The starting design is an antibody Fv set against an RTX toxin-activating lysine-acyltransferase. Its light chain (LC) and the third CDR of its heavy chain (HC) meet an arginine-rich helix and the loop after it, while the other HC loops reach across neighbouring strands and loops. Both the structures and the binding changes described here are computed, with nothing measured in the lab.

Target: MQPNTVDAQALGLAMQLLFKTDRKRFSIAAAYVWLWPAIRLGQLVTIEDEDGVWTGYALWAYLTPETANHLVLQDPPFLPISDWNEGDQLWILDFVAIPGHHRRLARALRHRLRPHFKQAHRLVRDKTGAMLGTKTYTLRKDG

Starting design: VH: QVQLVQSGAEVKKPGASVKVSCKAFGYTKKSYIIHWVRQAPGQGLEWVGWIIFVNGNANYAQKFQGRVTMTRDTSISTAYMELSRLRSDDTAVYYCARDPMSSLKYIIWGQGTMVTVSS VL: DIQMTQSPSSVSASVGDRVTIACRASESVDDFLNWYQQRPGKAPQLLIYAADELGSGVPSRFSGSGSGTDFTLTINSLQPEDFATYYCQQLYKAPFTFGGGTKLEIK

Predicted structure:
């Protein structure tokens, strides 16, 4: 059996979450392009309620500097699944939670990343949505 | 549902090496971390190290640095721990534990591999 | 290395009792602390992660609390299947050390 059934369930849970946020207006294609590779690769962290329904997620990839630069320059940005694991840099690609759950998601993400990674990167946008560059966060000094 | 199956028990003489395998069965993703933990008979748990399965980067407890090597083969979903220059106090059950990147609440453990070092 | 000290080393209790197990770190580990249950002859199983979050399928009678250096695992309404040894582990700074364990015996 292809493992698509478990991944399809995860995509469904992600869509239920997106519906509860301002992202409910995203096209199906836009949501799929980012969510499916992350789900297929297991490169996401989730927080859930007591029924297992998602209340937040964050996505990441392991990018080369070249791939990250291409994301800054592309409109719309696109990251083929083959590029999600080609580099050594940890890049946070998305961070979504229902209102009131952002701190819990940040805690979950910190617990996933800090034990194993010293740095995380993200793309920076100005208030108009224009890409400005990159930002690097120190998760762990020296150890 | 993912299961971790480890290689069978090993009996070794001091100075030899052992290579323990940990194979994932069921639906597995490539982005997870394998921890290796050992337990001497009647004793507590001791962390040996970890390996990031997708890229092979590993980190070892200083106590084992220079004697342990952790590797993986992504084509068969298998992680390995090799411990060299064995001595009698390396006698222990060696466990692998899979730490999925999606959520810490789904950490699972292999059944353990007994390694006995005797002269 | 961060040393993890558990107390008590063993405890006897009756079914239905409330049991509390302590874990102390030699320096702050923030909330990077897991609890595991190990039944005799079996591999450990996750109970609690991030100091206070339940692992998958773990009954709600288990709870964790604490941050910094002092942590507590609590079992409410002890059941016969809870006979096991319990370990804490810090994940703040490698090596990711374990406590010495607490053996829980059912009277």
């Amino acid at each position: 059996m292809q493992p698509n059934t478990v991944d399809a369930q995860a995509l469904g849970l992600a869509m239920q979450l997106l519906f509860k946020t301002d992202r409910k207006r995203f096209s199906i294609a836009a949501a799929y392009v980012w969510l499916w590779p992350a789900i297929r690769l297991g490169q996401l962290v989730t927080i859930e309620d007591e029924d297992g329904v998602w209340t937040g997620y964050a996505l990441w990839a392991y990018l080369t500097p070249e791939t990250a630069n291409h994301l800054v320059l592309q409109d719309p940005p696109f990251l083929p699944i083959s590029d999600w694991n080609e580099g050594d840099q940890l890049w946070i690609l998305d961070f979504v939670a229902i209102p009131g759950h952002h701190r819990r998601l940040a805690r979950a993400l910190r617990h996933r990343l800090r034990p194993h990674f010293k740095q995380a990167h993200r793309l920076v946008r100005d208030k108009t949505g224009a890409m400005l560059g990159t930002k690097t966060y120190t998760l762990r000094k020296d150890g | 549902q993912v299961q971790l199956v480890q290689s069978g028990a090993e009996v070794k003489k001091p100075g030899a090496s052992v290579k323990v395998s940990c194979k994932a069965f069921g639906y597995t993703k490539k982005s997870y971390i394998i921890h290796w933990v050992r337990q001497a008979p009647g004793q507590g748990l001791e962390w040996v190290g970890w390996i990031i399965f997708v890229n092979g980067n590993a980190n070892y407890a200083q106590k084992f640095q220079g004697r342990v090597t952790m590797t993986r083969d992504t084509s068969i979903s298998t992680a390995y721990m090799e411990l060299s220059r064995l001595r009698s106090d390396d006698t222990a059950v060696y466990y692998c534990a899979r730490d999925p990147m999606s959520s810490l609440k789904y950490i699972i453990w292999g059944q353990g591999t007994m390694v006995t070092v005797s002269s | 290395d961060i040393q993890m000290t558990q107390s008590p080393s063993s405890v006897s209790a009756s079914v239905g009792d409330r049991v509390t197990i302590a874990c102390r770190a030699s320096e702050s580990v923030d909330d990077f602390l897991n609890w595991y249950q190990q039944r005799p002859g079996k591999a450990p199983q996750l109970l609690i992660y991030a100091a206070d979050e339940l692992g998958s399928g773990v009954p709600s009678r288990f709870s964790g609390s604490g941050s910094g250096t002092d942590f507590t695992l609590t079992i409410n309404s002890l059941q016969p299947e809870d006979f096991a040894t319990y370990y804490c582990q810090q994940l703040y700074k490698a090596p990711f050390t374990f406590g010495g364990g607490t053996k829980l015996e059912i009277k």

Numbering is sequential along each chain, and binder residues carry an HC or LC prefix. Each variant is made from, and compared with, the best design so far, called the template.

## Variant 1: HC S31D

The predicted effect of HC S31D on binding is favorable. In CDR-H1, serine lies against target Q43 and shares a backbone hydrogen bond with L41. Aspartate gives up that bond but keeps Q43, rests against Y62 and hydrogen-bonds to both W60 and Y62. A carboxylate is a good acceptor for indole and phenol donors, which likely explains the gain, though CDR-H3 contacts also shift. This becomes the template.

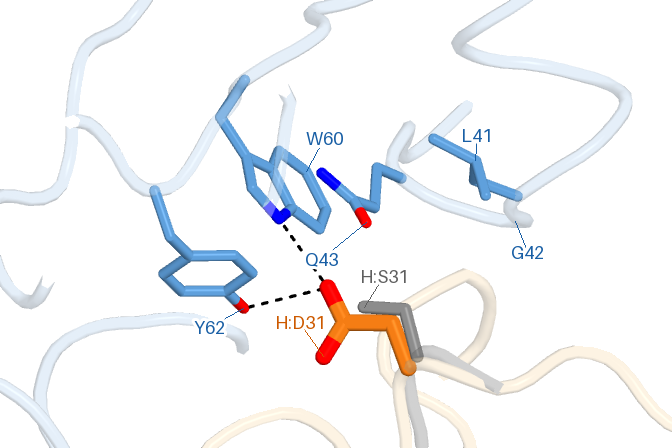
HC S31D, with the old side chain gray, the new one orange, and target L41, G42, Q43, W60 and Y62 blue. Only one of the repeated predictions is pictured each time, with dashes for its possible hydrogen bonds; some don't hold up in repeat predictions, and the text doesn't count them.

## Variant 2: HC I52L

In the HC I52L variant, modelled recognition of the target improves over the template. Isoleucine in CDR-H2 touches target F117, whereas leucine reaches Y62 as well. Moving the branch point outward seems to let an equally large hydrophobic side chain span both rings. The template now carries HC S31D + I52L.

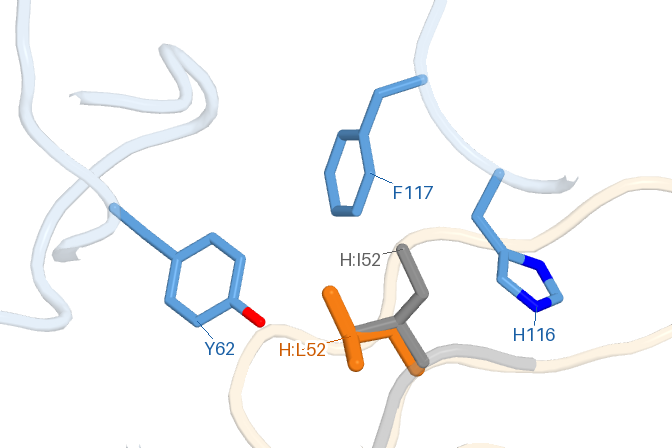
HC I52L with target Y62, H116 and F117.

## Variant 3: HC L104V

When HC L104V is applied, binding should persist about unchanged. The shorter CDR-H3 side chain stays against target R112 but no longer reaches H111, suggesting that this contact is dispensable. The template keeps leucine.

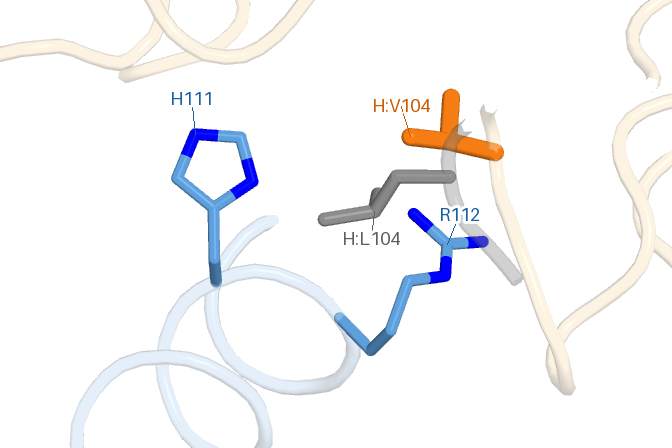
HC L104V beside target H111 and R112.

## Variant 4: HC P100Q

With HC P100Q, predicted binding is essentially untouched. Both residues hydrogen-bond to target R112 through the CDR-H3 backbone, which apparently does not need proline's rigid ring to hold its position. Proline stays.

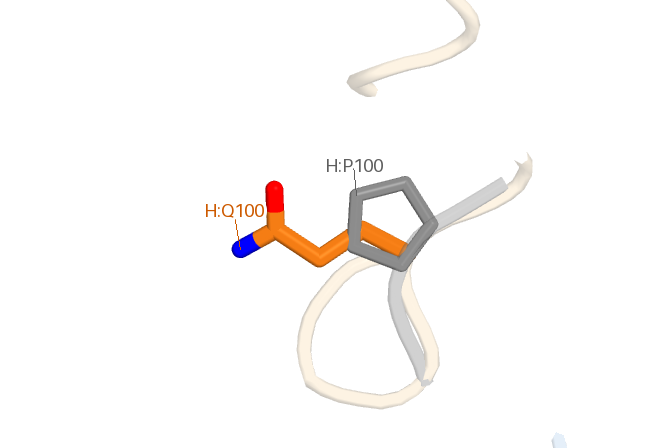
HC P100Q, with no target residue near enough to draw.

## Variant 5: LC F32T

The LC F32T replacement reduces predicted affinity. The CDR-L1 phenylalanine nestles among target R110, H111, R114 and P115, while threonine reaches only H111. Losing the broad ring probably leaves the end of this helix poorly covered, and the replacement is dropped.

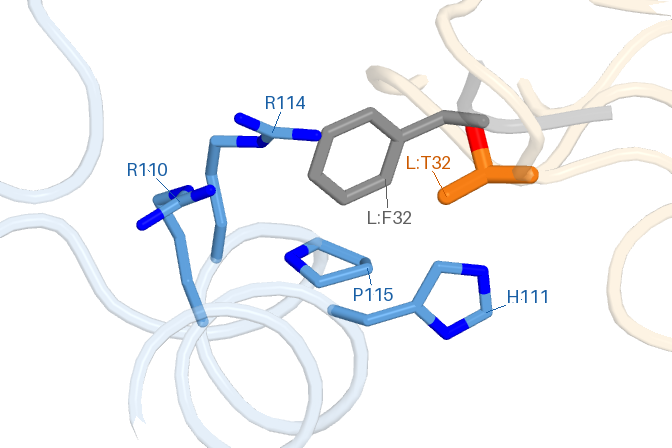
LC F32T among target R110, H111, R114 and P115.

## Variant 6: HC W50K

The computed affinity of HC W50K comes out about even with the template. Tryptophan in CDR-H2 leans on target H116. Lysine does too and adds a hydrogen bond to it, perhaps offsetting the lost aromatic surface. Tryptophan is retained.

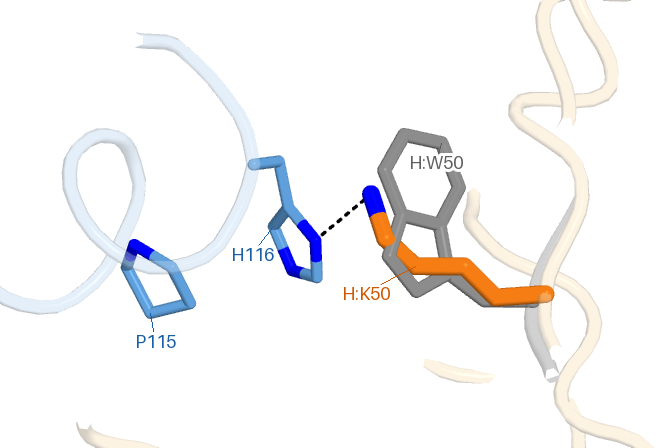
HC W50K near target P115 and H116.

## Variant 7: LC L91I

The expected effect of LC L91I is neutral. Leucine in CDR-L3 only grazes target P115, and isoleucine sits more fully against it. The added nonpolar contact seems too small to matter, and the template stands.

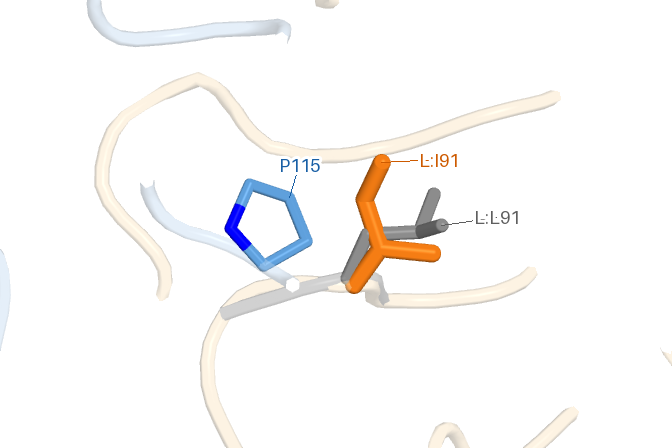
LC L91I next to target P115.

## Variant 8: HC N57R

In the HC N57R variant, predicted recognition roughly equals the template's. This CDR-H2 position gives up a hydrogen bond to target D88 for one to the H116 backbone, plus contact with F117. That may be an even trade, and it is not carried forward.

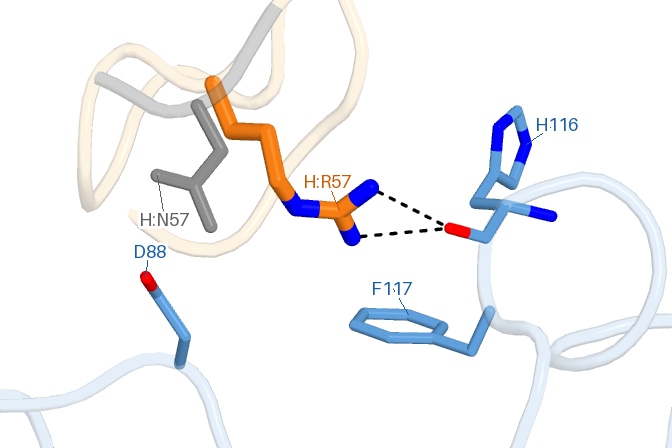
HC N57R with target D88, H116 and F117.

## Variant 9: HC I33Y

When HC I33Y is applied, binding is expected to weaken sharply. Either CDR-H1 residue touches target H116, but with tyrosine present, HC L52 loses target F117 and HC M101 picks up target H116. The larger ring may crowd this cluster, although the contacts alone do not explain so large a drop. Isoleucine stays.

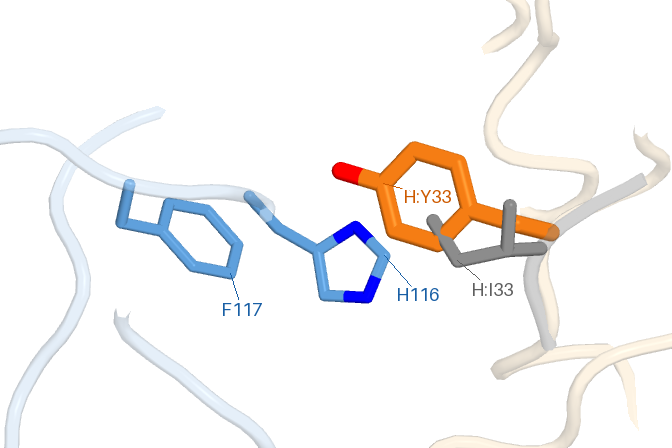
HC I33Y beside target H116 and F117.

## Variant 10: HC N57K

If HC N57K were made, binding would be expected to stay much the same. Lysine loses asparagine's hydrogen bond to target D88 and finds no lasting partner. Since arginine is neutral too, the simplest reading is that this bond contributes little. The template is unchanged.

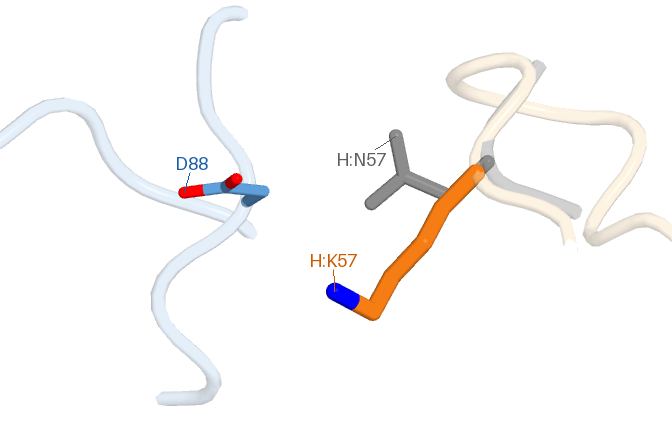
HC N57K near target D88.

## Variant 11: LC Y92E

The LC Y92E replacement is neutral for modelled affinity. Tyrosine in CDR-L3 lies along target R114 and hydrogen-bonds to it through the backbone, while glutamate forms a salt bridge instead. The arginine seems to accept either kind of partner. Tyrosine is kept.

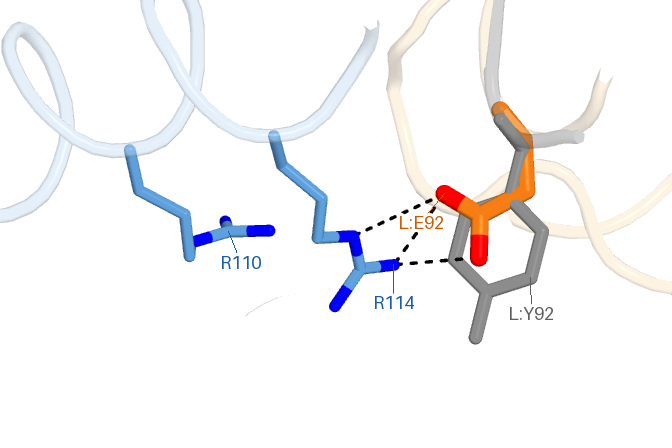
LC Y92E with target R110 and R114.

## Variant 12: HC K30N

The predicted affinity of HC K30N comes out about level with the template. Neither residue makes a stable target contact from this CDR-H1 position, so removing the charge presumably disturbs little. Lysine remains.

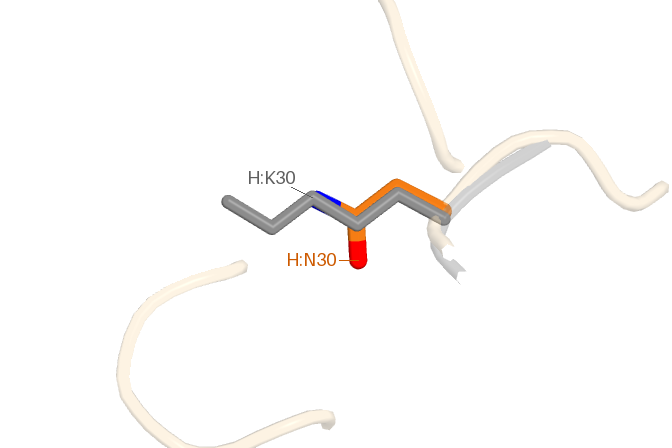
HC K30N, with no target residue close enough to show.

## Variant 13: HC Y27K

The computed effect of HC Y27K is neutral. The CDR-H1 tyrosine hydrogen-bonds to target D7, whereas lysine settles on no partner. Nearby HC K29 gains contacts with target G42 and the R40 backbone, which may compensate. The template keeps tyrosine.

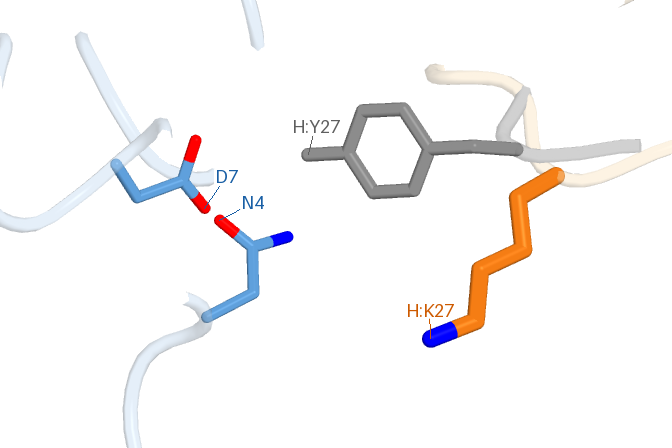
HC Y27K near target N4 and D7.

## Variant 14: LC D30R

In the LC D30R variant, modelled recognition is on a par with the template. A CDR-L1 salt bridge to target R110 gives way to a positive charge near R110 and R114. That would normally be unfavorable, and the contacts do not explain the tolerance. Aspartate stays.

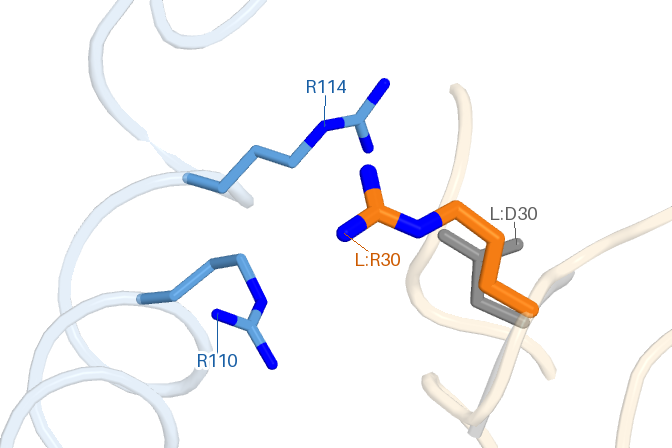
LC D30R beside target R110 and R114.

## Variant 15: HC L104P

When HC L104P is applied, predicted binding holds about steady. Like valine, proline keeps target R112 and loses H111. Two LC hydrogen bonds to the helix also go, while HC M101 gains a backbone bond to target R112. The loop appears to accommodate the constraint, but leucine is retained.

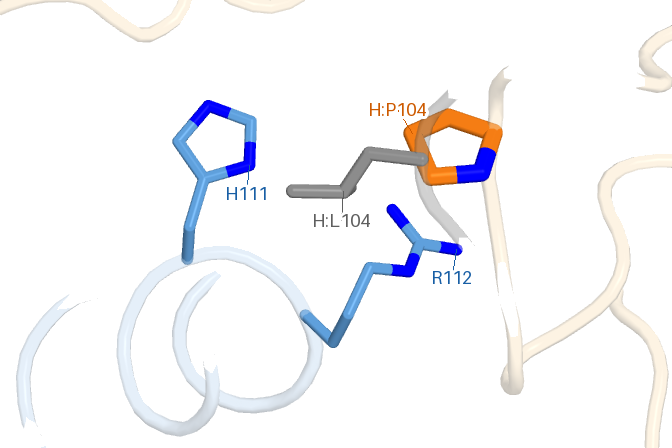
HC L104P with target H111 and R112.

## Variant 16: LC F32W

If LC F32W were made, binding would be expected to suffer. Tryptophan keeps phenylalanine's partners and adds a hydrogen bond to the target H111 backbone. Around it, however, HC M101, HC L104 and LC D30 lose their contacts with target W60, H111 and R110, respectively. The same losses accompany threonine, though each also occurs in a neutral variant. With both a smaller and a larger residue falling behind, fit is the likely issue. Phenylalanine stays.

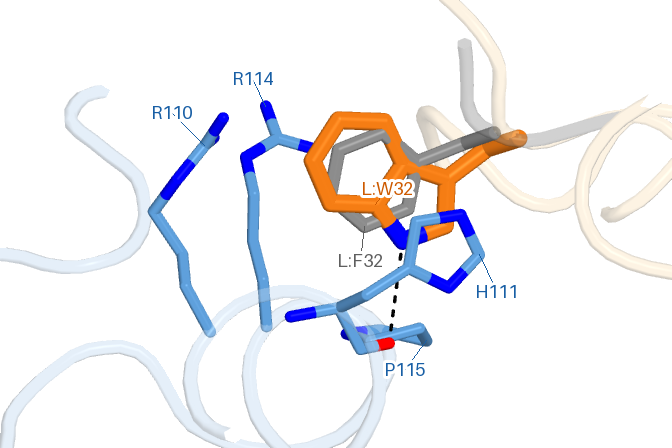
LC F32W among target R110, H111, R114 and P115.

## The resulting design

The best design overall is HC S31D + I52L. It is predicted to bind far better than the start, with a confidently modelled interface.

Final design: VH: QVQLVQSGAEVKKPGASVKVSCKAFGYTKKDYIIHWVRQAPGQGLEWVGWILFVNGNANYAQKFQGRVTMTRDTSISTAYMELSRLRSDDTAVYYCARDPMSSLKYIIWGQGTMVTVSS VL: DIQMTQSPSSVSASVGDRVTIACRASESVDDFLNWYQQRPGKAPQLLIYAADELGSGVPSRFSGSGSGTDFTLTINSLQPEDFATYYCQQLYKAPFTFGGGTKLEIK

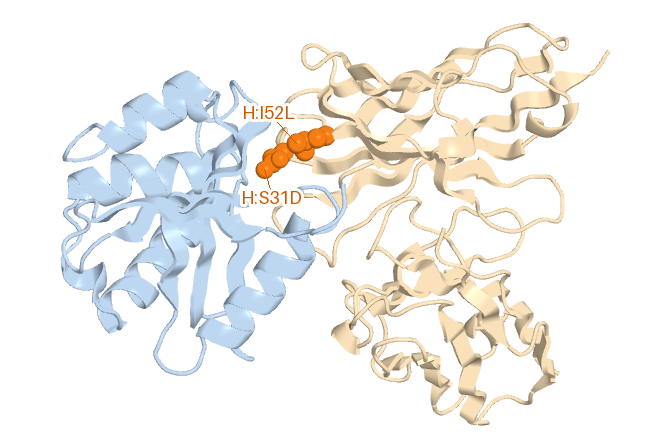
The whole final complex, with the target pale blue, the binder pale orange, and the HC S31D + I52L side chains as orange spheres.

The predictions favor aspartate at HC 31 to accept hydrogen bonds from target W60 and Y62, and leucine at HC 52 to span target Y62 and F117. They also favor a compact aliphatic isoleucine at HC 33 against target H116, and phenylalanine at LC 32 over the end of the helix. HC D99 and LC D31, D52 and E53 pair with that helix's arginines, though no variant tests them.

HC 27, 30, 50, 57, 100 and 104 and LC 30, 91 and 92 tolerate the single replacements tried, without predicted gain. The choices to avoid are tyrosine at HC 33 above all, followed by threonine or tryptophan at LC 32. At those two positions, the predictions appear to favor a side chain of closely matched size and shape.